A tryptophan on one helix of the target, a phage integrase from Enterobacterales, marks the site considered here, with small hydrophobic side chains and charges of both signs nearby. The binder is a helical minibinder of 91 residues. All structures are computed models of the two proteins together, so every outcome is a prediction rather than a measurement.

The target sequence, possibly a single domain of the protein, is: MKLSHADMRWNELMDEYFFCRSVRVATEWSYLKVLNGFRKFVGETLLPEDIRQQHVREWKREVLKKQNRSTHTWNNKVRHMRAIFNFACSSTLLNLSENPFDGMSDRKRNVRKH

The starting binder sequence is: SPSFVASVFRAVYNGSPPREVFQAIASLLSRMDEEDAAGDAASEDDAEGEADLLEFLASVVQAYLQQHPQSEEDLRLAQEILDEIERRQQQ

A model of the two together, with the target as the first chain:
């Protein structure tokens, strides 16, 4: 199997993230699942340092509107990705100064029953 | 220092022989045993993540058993893996 340059860069980021965070295997699986879903949506050729808020807003529309997922589901995905990108921003591994997932969570709203 | 989960994915993605895939899965399960023995508090992600992971690992083992000839040793390893997965799913 051939790994692309993008695959290698994402793997490098996630290997370092999990090394520094000492997480349980089950938590690691949860993060990798969310990441895989994001990469499939934005294009697997994009590098971690190429991700912008515009990509995240498009993903939000996909998850909430096209896939009709709950705000709880969306906020959970943002929580995972924000944690990864906070690490990426604080690391010298990537040339990334802004976390593209900042401010992307939705507040839970009271829905009036009819 | 690739993660235990990444090691399983890479073995499957590379089309590795059953022994290598089963050994990687066994190592991942042993790491989970080590985590349990250490007594670390589970995070809110751990319970849902473990259930999903166990289902995935069982599906990988079963797919490999259907698609590849197996040595007697590899069949025993696969059965040990499936038994451990089932045990964990029942806790």
């Amino acid at each position: 199997m051939k790994l692309s340059h993008a695959d290698m860069r994402w793997n490098e980021l996630m290997d370092e993230y999990f090394f520094c965070r000492s997480v349980r295997v089950a938590t690691e699986w949860s993060y990798l699942k969310v990441l895989n879903g994001f990469r499939k949506f934005v294009g697997e050729t994009l590098l971690p340092e190429d991700i912008r808020q515009q990509h995240v807003r498009e993903w939000k529309r996909e998850v909430l509107k096209k896939q009709n997922r709950s705000t709880h589901t969306w906020n959970n995905k943002v929580r995972h990705m924000r944690a990864i990108f906070n690490f990426a921003c604080s690391s010298t591994l990537l040339n990334l100064s802004e976390n593209p997932f900042d401010g992307m969570s939705d507040r839970k709203r009271n829905v009036r029953k009819h | 220092s690739p993660s235990f989960v990444a090691s399983v994915f890479r073995a499957v993605y590379n089309g590795s022989p059953p022994r290598e895939v089963f050994q990687a899965i066994a190592s991942l399960l042993s790491r989970m045993d080590e985590e349990d023995a250490a007594g670390d508090a589970a995070s809110e992600d751990d319970a849902e993540g473990e259930a999903d992971l166990l289902e995935f690992l069982a599906s990988v083992v079963q797919a490999y058993l259907q698609q590849h000839p197996q040595s007697e040793e590899d069949l025993r390893l696969a059965q040990e893996i499936l038994d451990e997965i089932e045990r964990r799913q029942q806790q």

At the start, binder helix 1 meets the target's N terminus, Asp15, Glu28, Trp29 and Leu32. Helix 2 lies against target Arg24 and Val25, and helix 3 reaches target Arg24, Thr27, Trp29, Lys33 and Arg79. Each step makes replacements in the best binder so far, called the template, and is compared with it.

Step 1 is p.Asp46Glu in helix 3, where the aspartate forms a salt bridge with target Arg24 and a hydrogen bond with target Thr27. Computed binding is essentially unchanged, and the template stays. The longer glutamate only grazes these partners, while binder Ser3 and Tyr13 gain contacts with target Phe18 and Asp7, respectively, which may compensate.

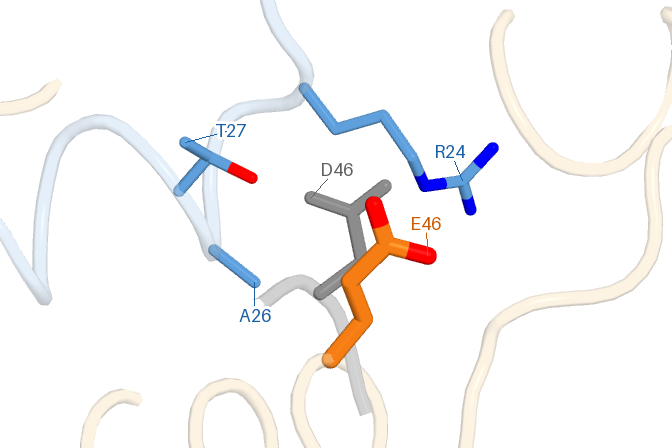
The p.Asp46Glu replacement, with the old side chain in gray, the new one in orange, and target Arg24, Ala26 and Thr27 in blue. Dashes in these pictures mark polar contacts in a single prediction; the description keeps to bonds found in a majority of the models.

Step 2, p.Ser3Gly, removes a hydroxyl that hydrogen-bonds to target Glu28 from the loop before helix 1. The predicted gain is large, and this design becomes the template. Gly3 hardly meets Glu28, but the backbones of binder Phe4, Val5 and Ala6 now hydrogen-bond to it. The first turn of a helix has free amide groups that suit a carboxylate, and glycine probably lets the glutamate reach them.

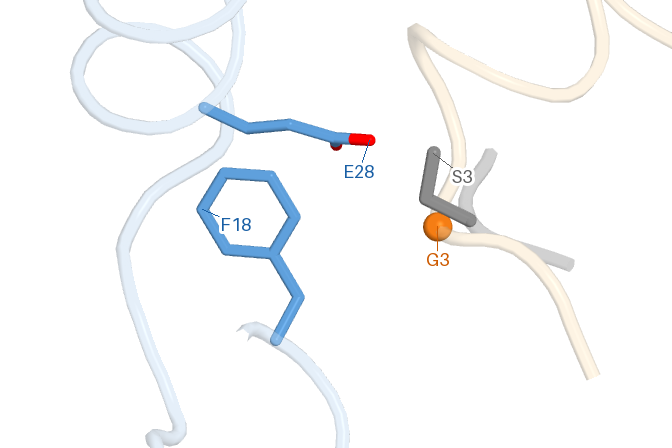
The p.Ser3Gly replacement with target Phe18 and Glu28.

Step 3 combines p.Phe4Tyr + p.Leu28Tyr + p.Ala41Ser. Phe4 in helix 1 and Leu28 in helix 2 both rest against target Val25, while loop residue Ala41 has no lasting partner. Computed binding goes down sharply, and the template is kept. The variant cannot be placed reliably on the target, so no contacts are available to explain the loss.

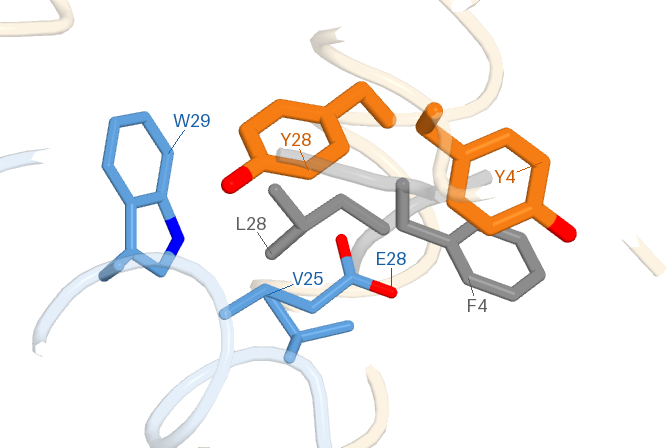
The p.Leu28Tyr and p.Phe4Tyr replacements with target Val25, Glu28 and Trp29.

Step 4 is p.Phe4Pro + p.Asn14Ala + p.Asp52Ser. In helix 1, Phe4 contacts target Val25 and Glu28, and Asn14 brushes target Met1 and Leu3. In helix 3, Asp52 hydrogen-bonds to target Trp29 and pairs with target Lys33. The variant is superior by the score, and all three replacements are carried forward. Pro4 keeps the Val25 contact but has no amide hydrogen for Glu28, Ala14 stays peripheral, and Ser52 hydrogen-bonds to both Trp29 and Lys33. Proline may steady the start of the helix, though no replacement can be credited alone.

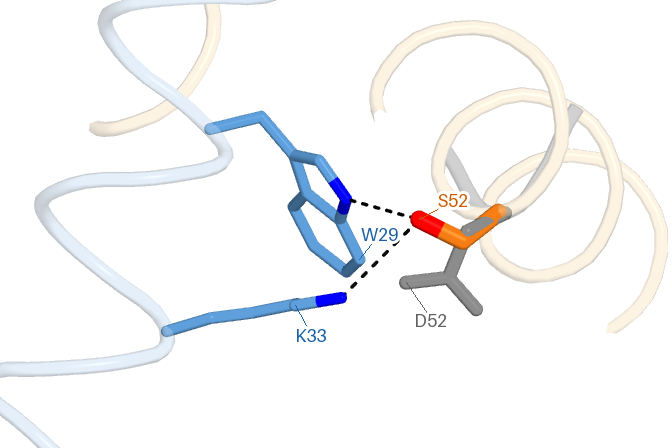
The p.Asp52Ser replacement with target Trp29 and Lys33.

Step 5, p.Pro4Met + p.Arg10Gln + p.Ser52Phe, alters the proline on target Val25, the serine bonded to target Trp29 and Lys33, and a helix 1 arginine that lies on target Asn11 and pairs with target Asp15. It is expected to hurt greatly and is set aside. Met4 bonds to target Glu28 through its backbone, but Gln10 forms no salt bridge and Phe52 merely leans on Trp29. The missing polar contacts are a plausible cause.

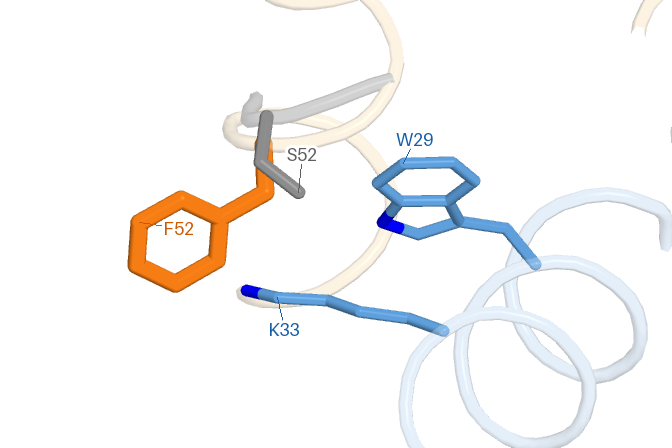
The p.Ser52Phe replacement with target Trp29 and Lys33.

Step 6 introduces p.Ala6Asn + p.Gly49Met + p.Ser52Leu. Ala6 in helix 1 and Gly49 in helix 3 make backbone hydrogen bonds to target Glu28 and Trp29, respectively, and Ser52 links target Trp29 and Lys33. A large predicted loss leaves the template in place. Both backbone bonds survive and all three new side chains find packing, yet the serine's hydrogen bonds disappear. Added bulk seems a poor substitute for them.

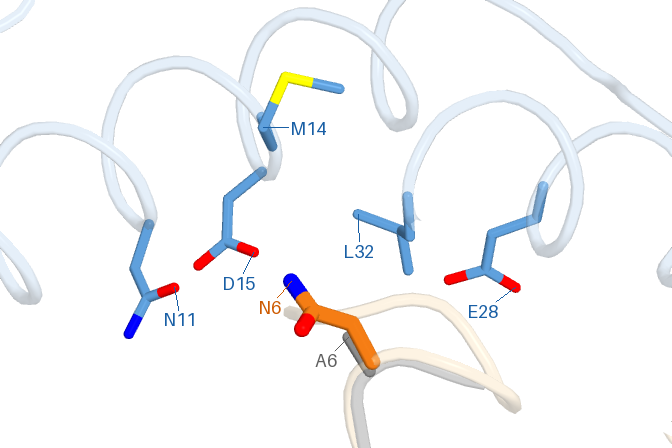
The p.Ala6Asn replacement with target Asn11, Met14, Asp15, Glu28 and Leu32.

Step 7 is p.Phe9Met + p.Asp46Glu + p.Phe56Tyr. Phe9 in helix 1 covers target Trp29 and Leu32, Phe56 in helix 3 also meets Trp29, and Asp46 engages target Arg24, Ala26 and Thr27. Computed binding goes up, making this the template. Met9 and Tyr56 keep the same partners, and Glu46, unlike in step 1, holds both the Arg24 salt bridge and the Thr27 hydrogen bond. The fit around the tryptophan may improve, but the contacts do not reveal the source of the gain.

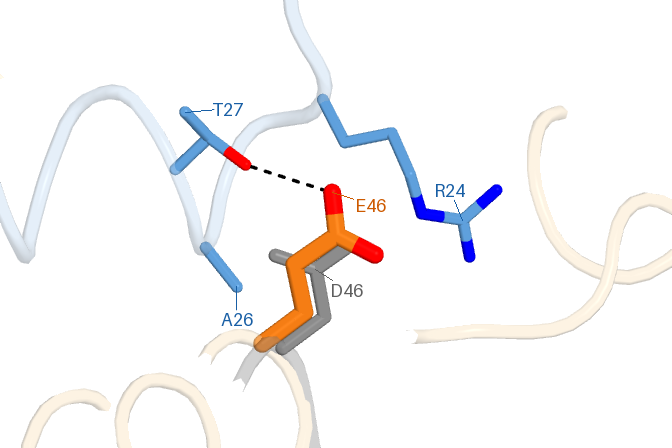
The p.Asp46Glu replacement with target Arg24, Ala26 and Thr27.

Step 8, p.Val5Tyr + p.Glu35Trp + p.Glu46Ser, changes one residue in each helix. Val5 nestles against target Glu28, Trp29 and Leu32, Glu35 hydrogen-bonds to the backbone of target Val25, and Glu46 holds target Arg24 and Thr27. The design is far inferior by the score and is dropped. No trustworthy arrangement of the complex emerges, so crowding and the removal of two acids near Arg24 are only possible explanations.

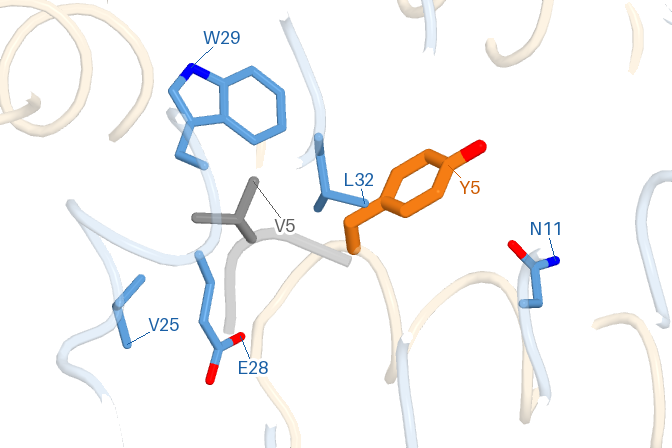
The p.Val5Tyr replacement with target Asn11, Val25, Glu28, Trp29 and Leu32.

Step 9, p.Ala42Gly, trims a loop residue that skims target Arg24. It is expected neither to help nor to hurt, and the template stands. Gly42 has no persistent contact, suggesting that the methyl group contributes little.

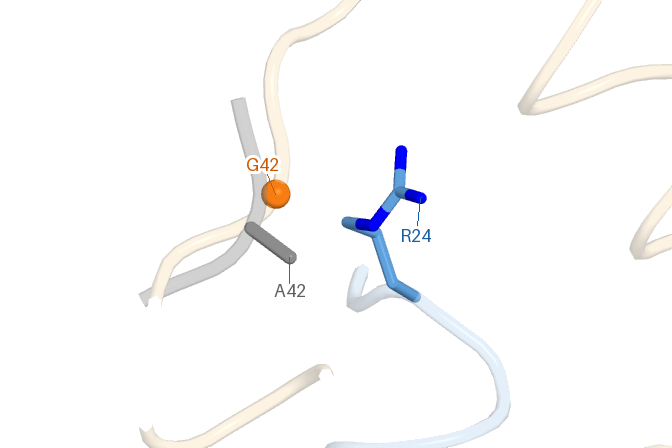
The p.Ala42Gly replacement with target Arg24.

Step 10 brings p.Pro4Glu + p.Tyr13Phe + p.Glu50Phe. Pro4 now only brushes target Val25 and Glu28, as Glu50 in helix 3 does target Ala26. Tyr13 in helix 1 lies on target Met1 and Leu3 and hydrogen-bonds to the backbones of target Met1 and Lys2. Computed binding goes down steeply, and nothing is retained. Glu4 gains a backbone bond to Glu28 and Phe50 grazes target Trp29, but Phe13 lacks the Lys2 bond and binder Ser52 loses its bond to target Lys33. These losses, or a new negative charge near Glu28, could be responsible.

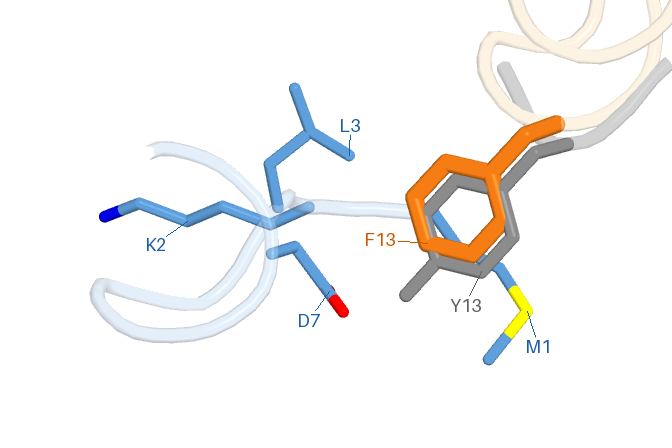
The p.Tyr13Phe replacement with target Met1, Lys2, Leu3 and Asp7.

Step 11 is p.Arg31Glu + p.Asp45Asn + p.Glu50Leu. Arg31 in helix 2 rests on target Val25, Asp45 in helix 3 pairs with target Arg79, and Glu50 skims target Ala26. The variant is level with the template by the score and is not adopted. Glu31 still meets Val25, Leu50 settles on Ala26, and Asn45 releases Arg79. That salt bridge may be dispensable, or offset by a new one between binder Glu35 and target Arg24.

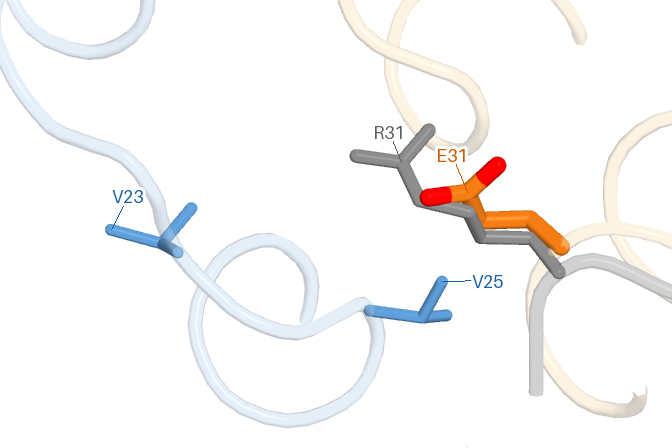
The p.Arg31Glu replacement with target Val23 and Val25.

Step 12, p.Arg10Asn + p.Tyr13Trp + p.Arg31His, replaces the partner of target Asp15, the tyrosine on the target's N terminus, and an arginine on target Val25. The result is a predicted loss, so the template remains. His31 and Trp13 preserve packing, but Asn10 does not reach Asp15 and Trp13 lacks the tyrosine's hydrogen bonds. Either absence could matter.

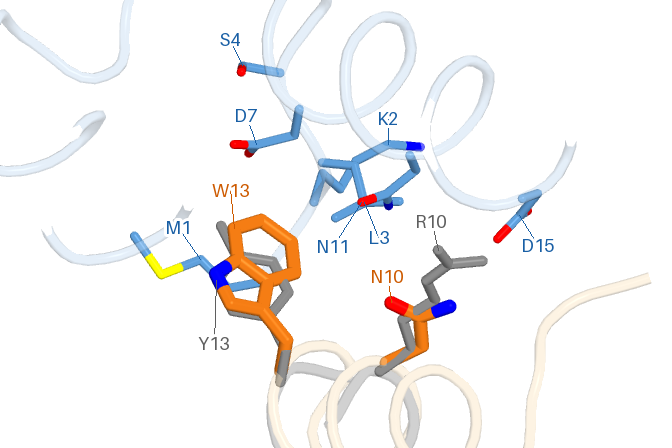
The p.Tyr13Trp and p.Arg10Asn replacements with target Met1, Lys2, Leu3, Asn11 and Asp15.

Step 13 makes p.Leu28Tyr alone, at the leucine lying against target Val25. By the score it is far inferior, and leucine stays. Tyr28 still touches Val25, but binder Glu46 loses its salt bridge to target Arg24. The larger ring may disturb the neighbouring interface, which could also contribute to the outcome of step 3.

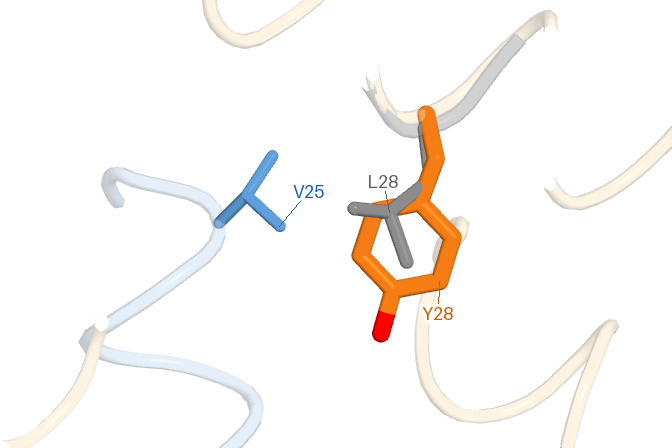
The p.Leu28Tyr replacement with target Val25.

Step 14 combines p.Arg10Gln + p.Ala42Thr + p.Leu53Gln. Arg10 engages target Asn11 and Asp15, Ala42 grazes target Arg24, and Leu53 in helix 3 lies on target Trp29. The predicted loss is large, and the set is discarded. Thr42 remains marginal, Gln10 gives up the salt bridge, and Gln53 brings a polar side chain to the indole ring. The latter two changes are the likelier causes.

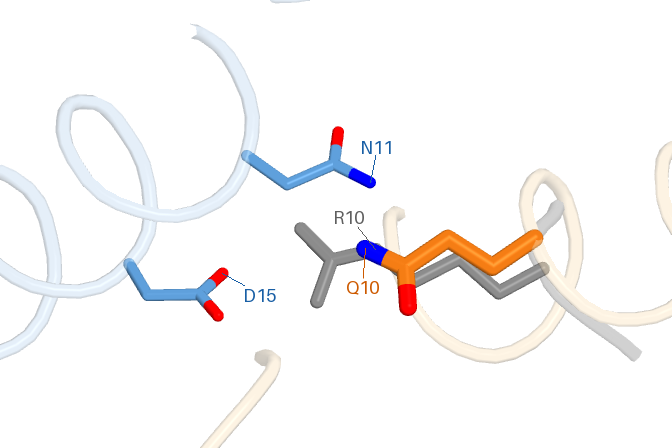
The p.Arg10Gln replacement with target Asn11 and Asp15.

Step 15 is p.Val5Ile + p.Arg10Glu + p.Glu50Asp. Val5 contacts target Glu28, Trp29 and Leu32, Arg10 pairs with target Asp15, and Glu50 is just within reach of target Ala26. The combination is expected to hurt severely, and the template is kept. Ile5 adds a contact with target Val25 and Asp50 stays peripheral, while Glu10 puts a negative charge beside Asp15. Repulsion in place of attraction is the most likely explanation.

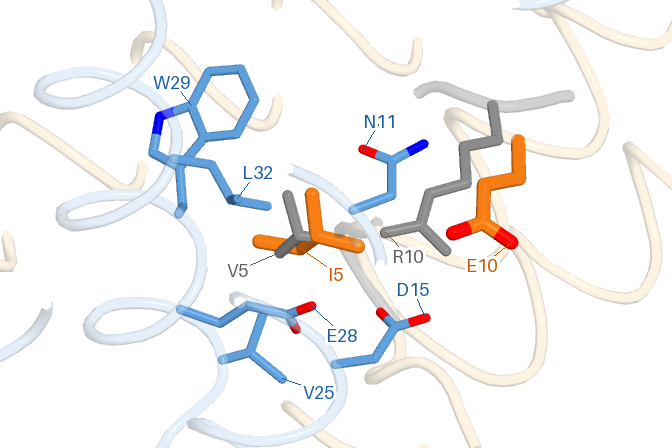
The p.Val5Ile and p.Arg10Glu replacements with target Asn11, Asp15, Val25, Glu28, Trp29 and Leu32.

Step 16, p.Met32Trp, enlarges a helix 2 residue resting on target Val25. Computed binding holds roughly steady, and methionine is retained. Trp32 scarcely meets Val25, binder Glu50 gains a salt bridge to target Arg24, and binder Tyr13 loses its bond to target Lys2. These shifts may cancel.

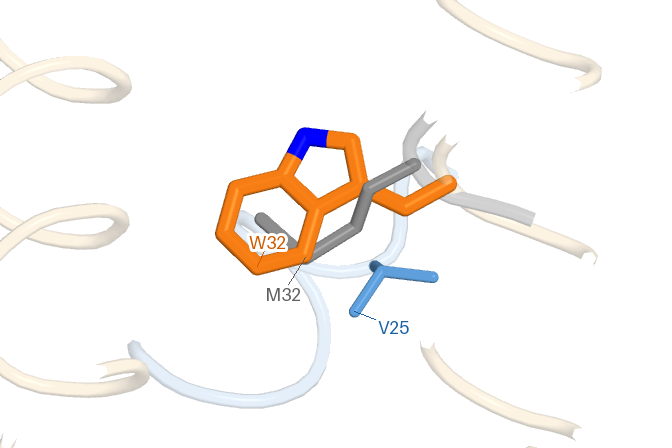
The p.Met32Trp replacement with target Val25.

Step 17, p.Leu28Ala, shortens the leucine on target Val25. There is no clear predicted gain or loss, and the template stands. Ala28 makes little contact, while binder Pro4 and Leu53 close in on Val25. Together with step 13, this suggests that the position tolerates lost volume much better than a large aromatic ring.

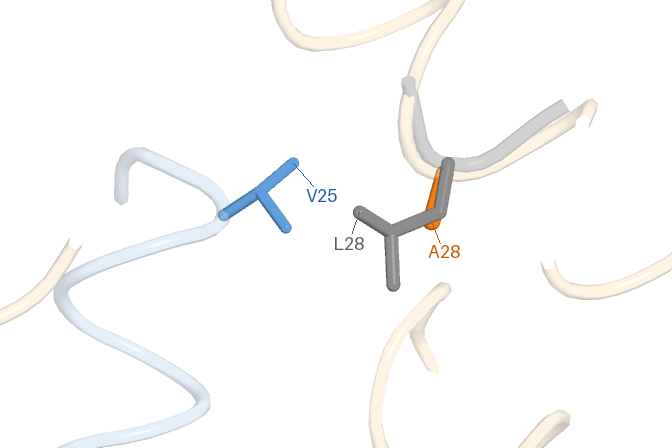
The p.Leu28Ala replacement with target Val25.

The best design overall is the template from step 7, carrying p.Ser3Gly + p.Phe4Pro + p.Phe9Met + p.Asn14Ala + p.Asp46Glu + p.Asp52Ser + p.Phe56Tyr. It shows a large predicted gain over the start, and its interface is modelled with confidence.

Its sequence is: SPGPVASVMRAVYAGSPPREVFQAIASLLSRMDEEDAAGDAASEDEAEGEASLLEYLASVVQAYLQQHPQSEEDLRLAQEILDEIERRQQQ

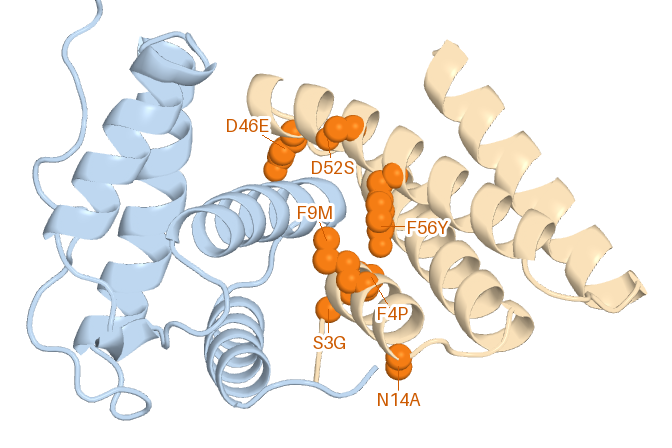
The whole final complex, with the target in pale blue, the binder in pale orange, and side chains that differ from the start as orange spheres.

Against this target, the predictions favor a binder that offers the backbone at the start of helix 1 to target Glu28. Glycine at binder position 3 is the only replacement with a predicted gain on its own. Around target Trp29, they favor hydrophobic packing from binder Val5, Met9, Leu53 and Tyr56, with a small polar residue at position 52 bonding to target Trp29 and Lys33. They also favor complementary charges, with binder Arg10 facing target Asp15 and acids at binder positions 36 and 46 facing target Arg24. Binder Tyr13 holds the target's N terminus, and binder Glu35 bonds to the backbone of target Val25.

Binder positions 31, 32, 42 and 45 appear more permissive. The clearest thing to avoid is tyrosine at position 28. On the less direct evidence of combined replacements, the predictions also disfavor removing or reversing the charge at position 10, exchanging Tyr13 for another aromatic residue, placing a bulky hydrophobic side chain at 52, and making position 53 polar.